# Designing a minibinder for a basic, partly aromatic surface

The site on this target, a parallel beta-helix repeat-containing protein from Gammaproteobacteria, posed a mixed chemical problem. Lysines and arginines lay alongside a tyrosine, a tryptophan and several amides, so a binder had to cover aromatic surface while finding partners for the polar groups it took out of water.

Target sequence: MIGIGNPQANIHLCLQHRPPVEPYPTLQSVHYLQAGELTELVSQCSNNWRKVFNCYAKLLFELDALGFARWQDYRDDHLLQLGCQHSVLFAPAPLVFNPDPDCVYIIAGKTYAATLALPELEWLSPSFAINHTYKIIVSPYFDYRQLTNEKTLQLAGLIRQLC

Starting minibinder, 91 residues: MLPEIIAKLITKLAILVKRFEESGSSVNLSPLKKVLEKAKNGEKFTEEADQALDVLMEQEGGEDGDLVEVVIDLMEEIMQIREEEEEAAAQ

Predicted starting complex, target first:
Amino acid sequence: MIGIGNPQANIHLCLQHRPPVEPYPTLQSVHYLQAGELTELVSQCSNNWRKVFNCYAKLLFELDALGFARWQDYRDDHLLQLGCQHSVLFAPAPLVFNPDPDCVYIIAGKTYAATLALPELEWLSPSFAINHTYKIIVSPYFDYRQLTNEKTLQLAGLIRQLC
Amino acid sequence: MLPEIIAKLITKLAILVKRFEESGSSVNLSPLKKVLEKAKNGEKFTEEADQALDVLMEQEGGEDGDLVEVVIDLMEEIMQIREEEEEAAAQ
């Protein structure tokens, strides 16, 4: 597994591409973000990565606010950092080899999902598909145009159903 | 029908931006005003809408939170309709 956050997480957001700034292209494992690292990362990338992390923070905050007053505080102080129970995983997706049955896997985007040898999916709408056995959700890509606030609530509901 | 829907939503957005100005908010309204300008001229506003959403999302849960949330929802509706229109045209 290659990614960011907790390698022993129970929620994994699966993305096809990595941030194009070091050390992310050369990562060989899953590593927690350090304090301030997220801010630095998004300042060096296109706005796409800021949107990914904002969307993910809003989703996770909706699932469990952990005493944070606002999702922006959750993002800045907890997202993908030591003590979190979530991750972002980059290609190659772990689902192709040995999905962990105790984890929920969110495949961000139909295009990425289509490149994977996923088990049979139940399409709930044009935006969401699910496999209850392996706890897989195919969702819109994490940007403001595709994963709206309404769809973030829908995605949170699907994750709750699997847990 | 789609141009009429977008025009109605842009008109609603203009009203809400004016409410922001009248409230004395410190929120940076420049990206929203650029969206309105480009929409009036029939131009694409994807980048300006992304910038506006970035600004508004940082203000969620804050002092003007109810109005911020309404404007975010409206912006997302506009962008979703544009995305569907683009997908239909590509098929």

Nothing here was measured experimentally; all structures and binding effects were computed predictions. Every change was made in the binder, and each step began from the running best.

## Helices 3 and 4 against the basic residues

Step 1 made Q59→K/Q80→D. Binder Q59 had grazed target R70 and Q72, and binder Q80 had grazed target R145, T148 and K151. The pair greatly weakened predicted affinity, leaving no reliable bound arrangement. Lysine may have been repelled by target R70, but neither change was tested alone.

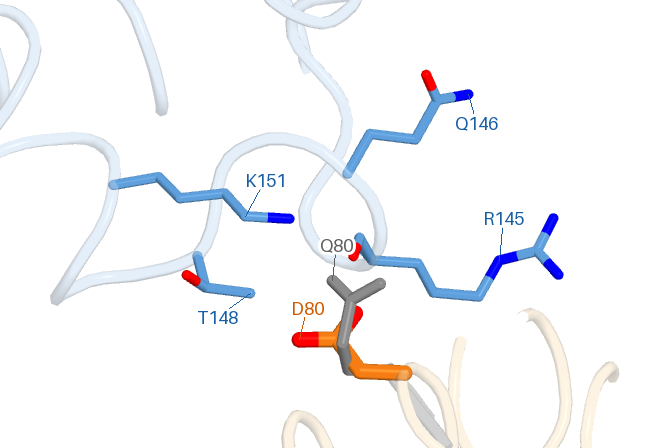
Q80→D near target R145, Q146, T148 and K151, with the old side chain gray, the new one orange and target residues blue. Throughout, dashed lines are the polar contacts of just the one model drawn; some don't hold up in repeat predictions, and the text doesn't count them.

Step 2, E58→K, replaced a helix 3 glutamate that had formed a salt bridge with target R75 and backbone hydrogen bonds with target R70 and Q72. Our model estimated that this sharply diminished binding, and it could not place the binder with confidence. Reversing the charge probably turned attraction to the arginine into repulsion.

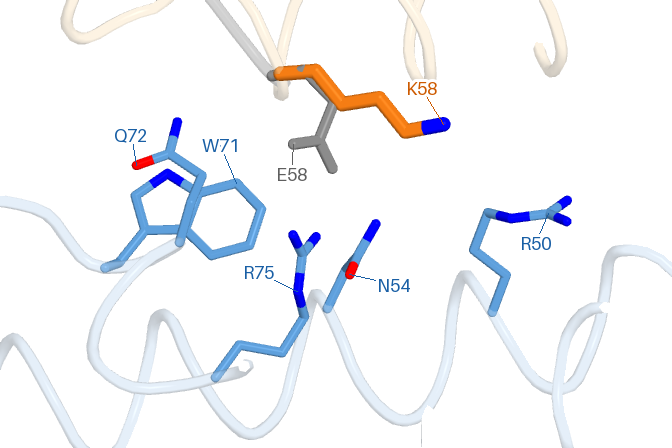
E58→K laid onto the earlier pose, with target R50, N54, W71, Q72 and R75.

Step 3 made T46→D/D73→N. Binder T46 had rested against target R145, while binder D73 had only brushed target N149. Tighter binding was computed, and this became the running best. The new aspartate formed a salt bridge with target R145, and the asparagine kept its faint contact. The added charge pair was a plausible cause, though either change could have contributed.

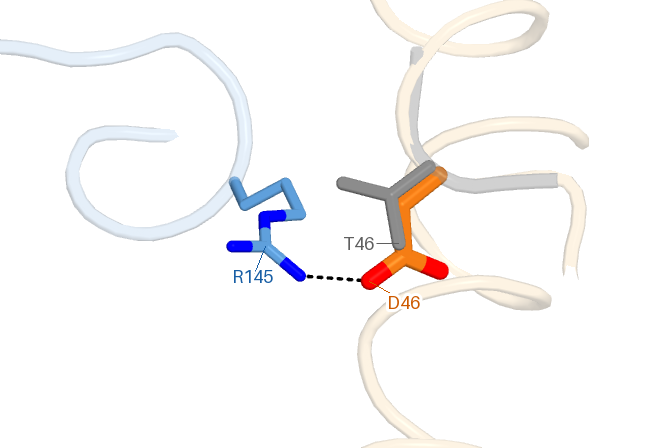
T46→D beside target R145.

## The end of helix 3 and its loop

Step 4 made Q59→N/E60→I/I72→M. Binder E60, in the loop, had held a salt bridge to target K58, hydrogen bonds to target W71 and N149, and backbone hydrogen bonds with target R70 and Q72. Binder Q59 had grazed those last two, and binder I72 had grazed target N149. In the predictions, the trio appeared to compromise binding severely, and no dependable complex emerged. Isoleucine could not replace the glutamate's polar side-chain bonds, a likely part of the loss.

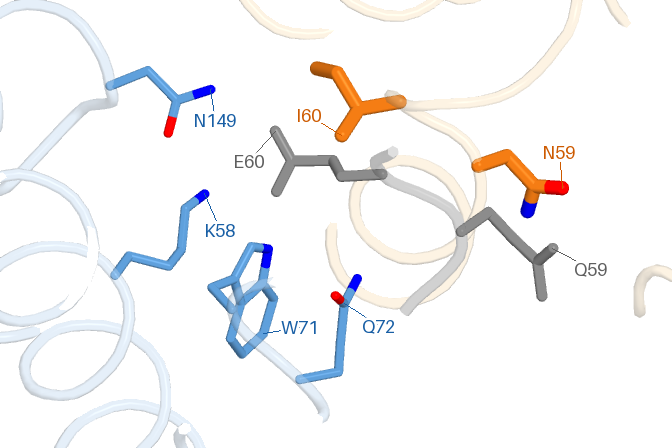
E60→I/Q59→N laid onto the earlier pose, with target K58, W71, Q72 and N149.

Step 5, E60→D/I72→F/E76→R, revisited two of those positions and added binder E76, which had lain against target T148 and hydrogen-bonded to the backbone of target N149. Predicted affinity fell steeply. Binder D60 still reached target K58, W71 and Q72, but no longer bonded to target R70 or N149. The phenylalanine met target Y144, and the arginine bonded to that tyrosine's backbone while touching target R145 and T148. Elsewhere, binder M57 gained contact with target K58, but binder D46 lost its salt bridge and binder D54 its packing against the tyrosine. A shorter acid and an added positive charge may have outweighed the new contacts.

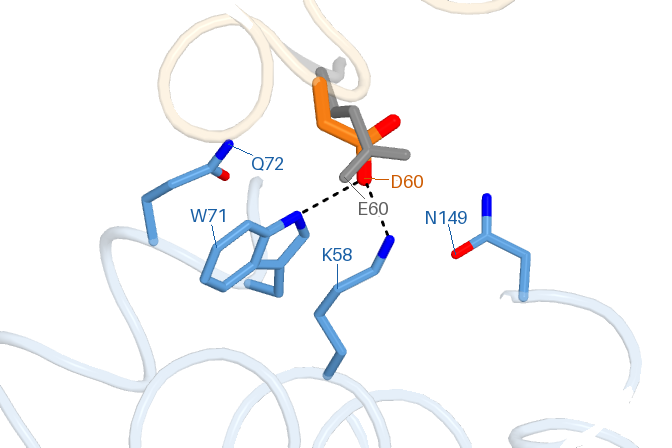
E60→D among target K58, W71, Q72 and N149.

Step 6 made D54→N/E58→D/E60→A. Besides the two glutamates already described, it altered binder D54, which had lain against target R50 and Y144, with a salt bridge to the first and a hydrogen bond to the second. The model estimated greatly diminished binding and found no convincing placement. Removing two charges and shortening a third acid probably undermined several salt bridges together.

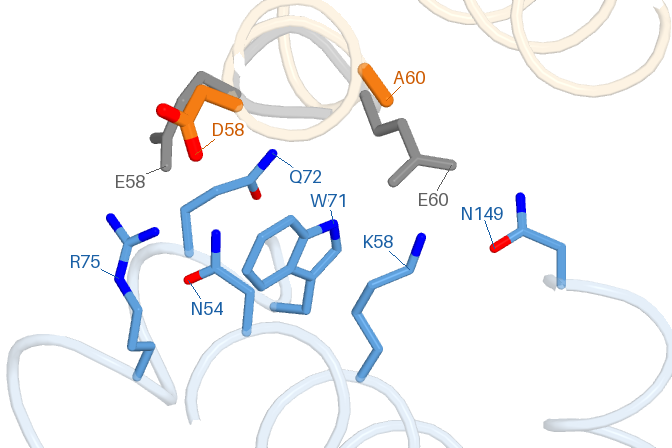
E60→A/E58→D laid onto the earlier pose, with target N54, K58, W71, Q72, R75 and N149.

## Facing the target's Y144–T148 loop

Step 7, Q59→R/M79→K, changed the glutamine near target R70 and a helix 4 methionine that had leaned on target R145. Far weaker binding was computed, with no trustworthy pose. Both changes put positive charge near a target arginine, suggesting repulsion.

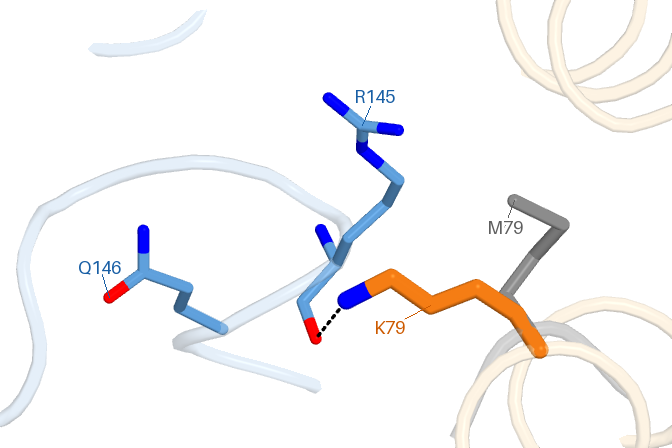
M79→K near target R145 and Q146.

Step 8, Q80→S, replaced a glutamine that had no persistent target contact in the running best. The change appeared roughly neutral for predicted binding and was not kept. Serine brushed target R145, and binder E83 gained a salt bridge to it, evidently with little net benefit.

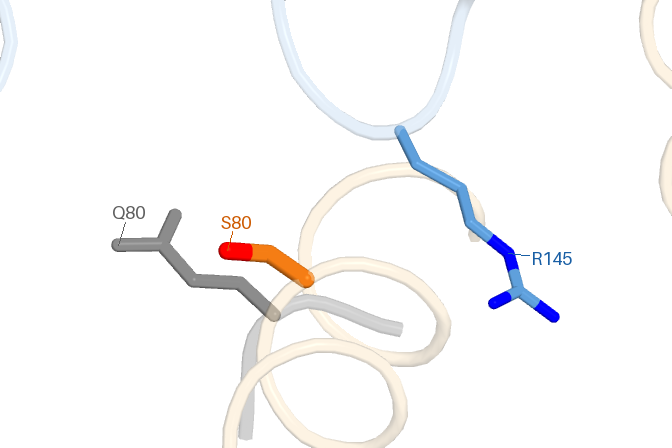
Q80→S beside target R145.

Step 9 made D50→N/E76→D. Binder D50 had formed a salt bridge with target K51, and binder E76 had reached target T148 and the backbone of target N149. The pair greatly weakened predicted affinity, and the binder's position became uncertain. Lost charge at 50, shorter reach at 76, or both could have been responsible.

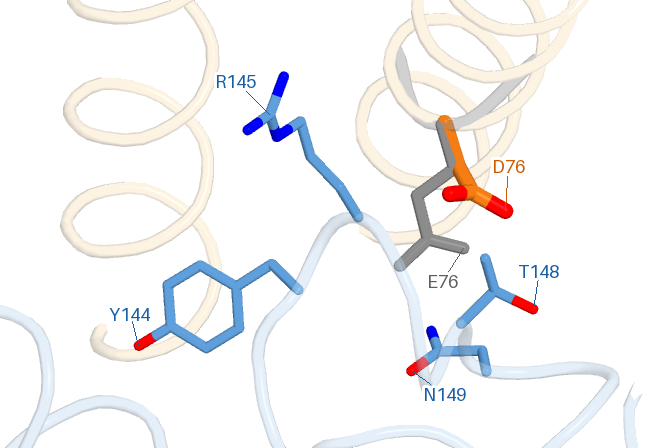
E76→D laid onto the earlier pose, with target Y144, R145, T148 and N149.

Step 10 made N28→D/D46→N/E76→Q. Binder N28 had made no lasting target contact, binder D46 had paired with target R145, and binder E76 had held the contacts just described. Our model estimated that the trio boosted binding, making it the running best.

Binder Q76 kept the glutamate's contacts and added a hydrogen bond to the backbone of target Y144, plausibly because an amide can donate a hydrogen bond where a carboxylate cannot. Binder N73 now bonded to target N149, and binder M57 met target K58. Binder D28 stayed out of the interface, while binder N46 only skimmed target R145, so that salt bridge seemed dispensable. The glutamine offered the clearest explanation, but its effect was not isolated.

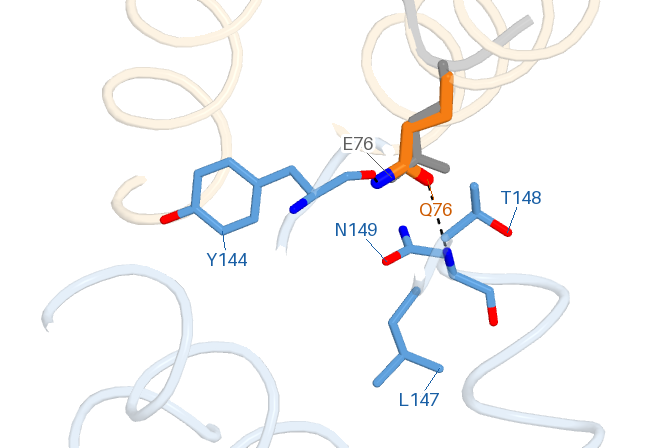
E76→Q with target Y144, L147, T148 and N149.

Step 11, I72→N, replaced an isoleucine that had only grazed target N149. Much weaker binding was computed, without a credible complex. So faint a contact did not explain this; the isoleucine may instead have supported the binder's own packing.

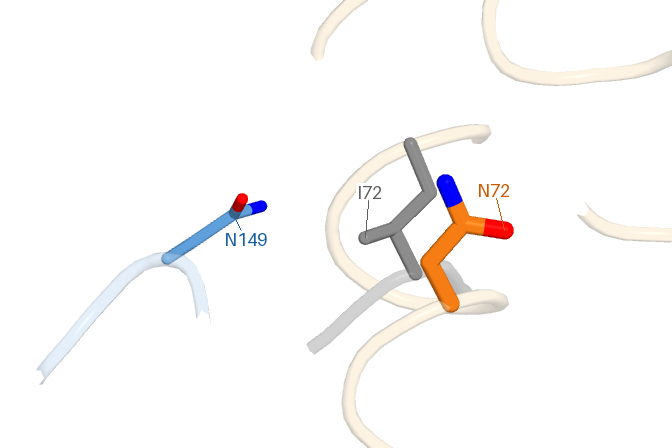
I72→N near target N149.

## Along helix 3 and the adjoining loop

Step 12 made N46→S/D50→L/L53→F. These residues had, respectively, skimmed target R145, paired with target K51 and nestled against target Y144. In the model, the set appeared to compromise binding badly, leaving no reliable placement. Leucine could not keep the salt bridge, and phenylalanine may have crowded the tyrosine.

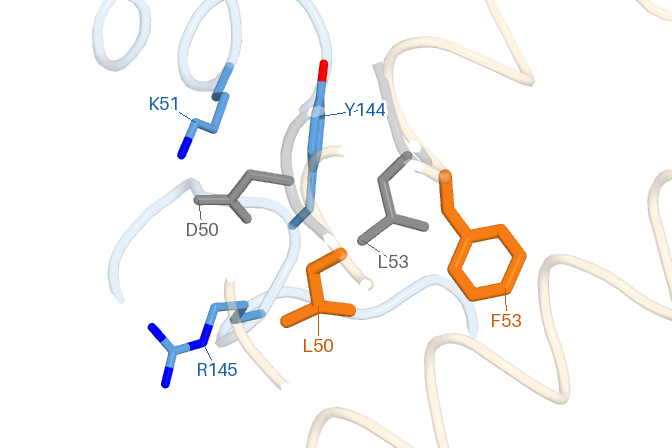
D50→L/L53→F laid onto the earlier pose, with target K51, Y144 and R145.

Step 13, D50→E/G61→W, changed the partner of target K51 and a loop glycine that had brushed target R70. Predicted affinity dropped sharply. Binder E50 bridged to target K51 and R145, binder E60 gained a salt bridge to target R70, and binder E69 bonded to target K58 and N149. However, binder D54 lost its salt bridge to target R50 and its contacts with target Y144. The longer acid or the loss of a flexible glycine may have shifted the binder at that aspartate's expense.

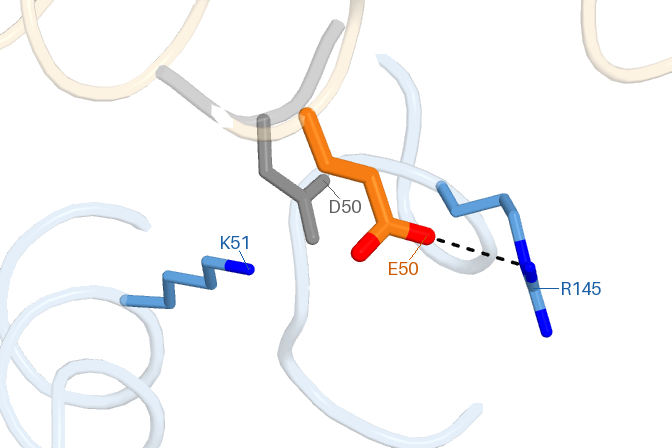
D50→E with target K51 and R145.

Step 14, E60→F/I72→D, replaced the loop glutamate bonded to target K58, R70, W71 and Q72, and the isoleucine near target N149. The model estimated severely diminished binding and could not settle on a pose. Phenylalanine could not supply the glutamate's charge, though step 11 suggested that a polar residue at 72 might have been damaging enough alone.

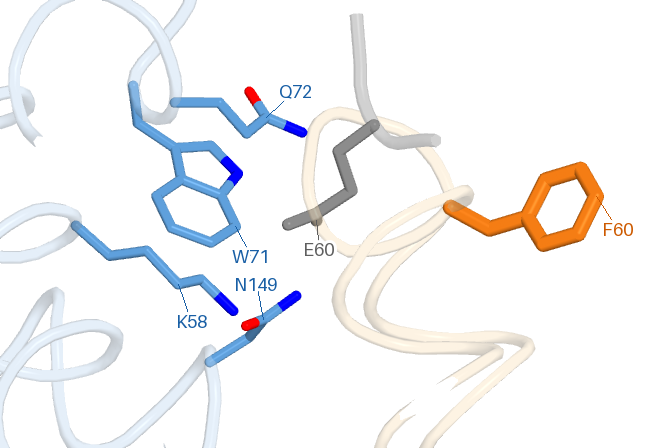
E60→F among target K58, W71, Q72 and N149.

Step 15 made L53→E/I72→E, where the leucine had covered target Y144 and the isoleucine had grazed target N149. Computed binding was far weaker, with no dependable arrangement. Charges at two hydrophobic positions probably disturbed packing against the tyrosine, within the binder, or both.

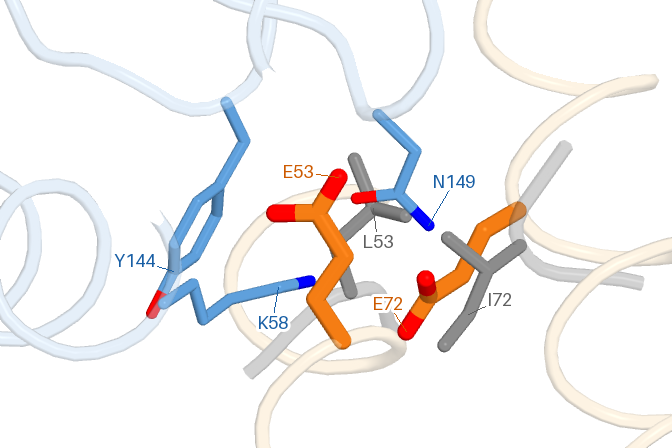
L53→E/I72→E laid onto the earlier pose, with target K58, Y144 and N149.

Step 16, Q59→A, replaced the helix 3 glutamine in glancing contact with target R70 and Q72. It appeared to boost predicted binding and became the running best. Alanine made the same faint contacts, so these did not explain the gain. Its small size and preference for helices may have steadied the segment between binder E58 and E60.

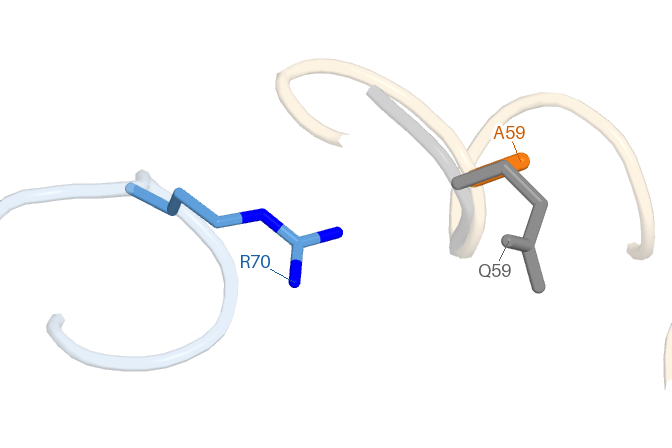
Q59→A beside target R70.

## The whole interface

The best design overall came from step 16 and carried N28→D/T46→N/Q59→A/D73→N/E76→Q. Its predicted binding was far better than the start's, and its interface was modelled with confidence.

Final sequence: MLPEIIAKLITKLAILVKRFEESGSSVDLSPLKKVLEKAKNGEKFNEEADQALDVLMEAEGGEDGDLVEVVINLMQEIMQIREEEEEAAAQ

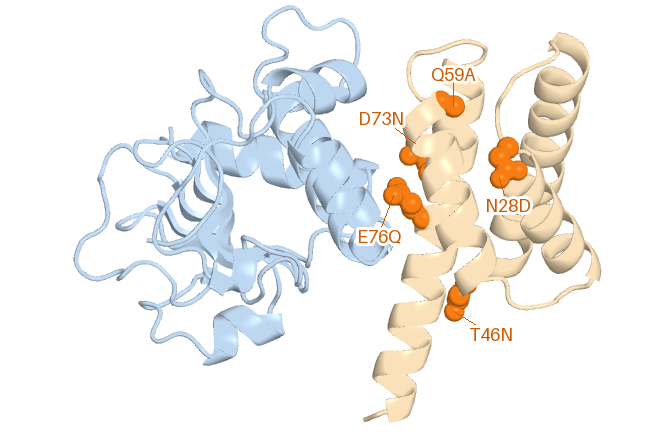
The final complex, with the target pale blue, the binder pale orange and side chains that differ from the start as orange spheres.

The predictions favored acids at binder D50, D54, E58 and E60, paired respectively with target K51, R50, R75 and K58. Among them, hydrophobic binder L53 and M57 covered target Y144, the methionine also reaching target W71 and K58. On helix 4, the favored combination had amides at binder N73 and Q76, the first bonding to target N149 and the second to the backbone of target Y144 and N149. Binder M79 lay against target R145, and binder Q80 bonded to target K51's distant counterpart on the other side of the sequence, K151, although serine had been tolerated at 80.

The predictions also favored alanine at binder position 59 and isoleucine at 72, despite their scant contacts. They disfavored lysine at 58 and asparagine at 72 individually, along with combinations that put lysine or arginine at the interface or that removed or resized the acids at 50, 54, 58 and 60. Extra salt bridges alone did not ensure better predicted binding.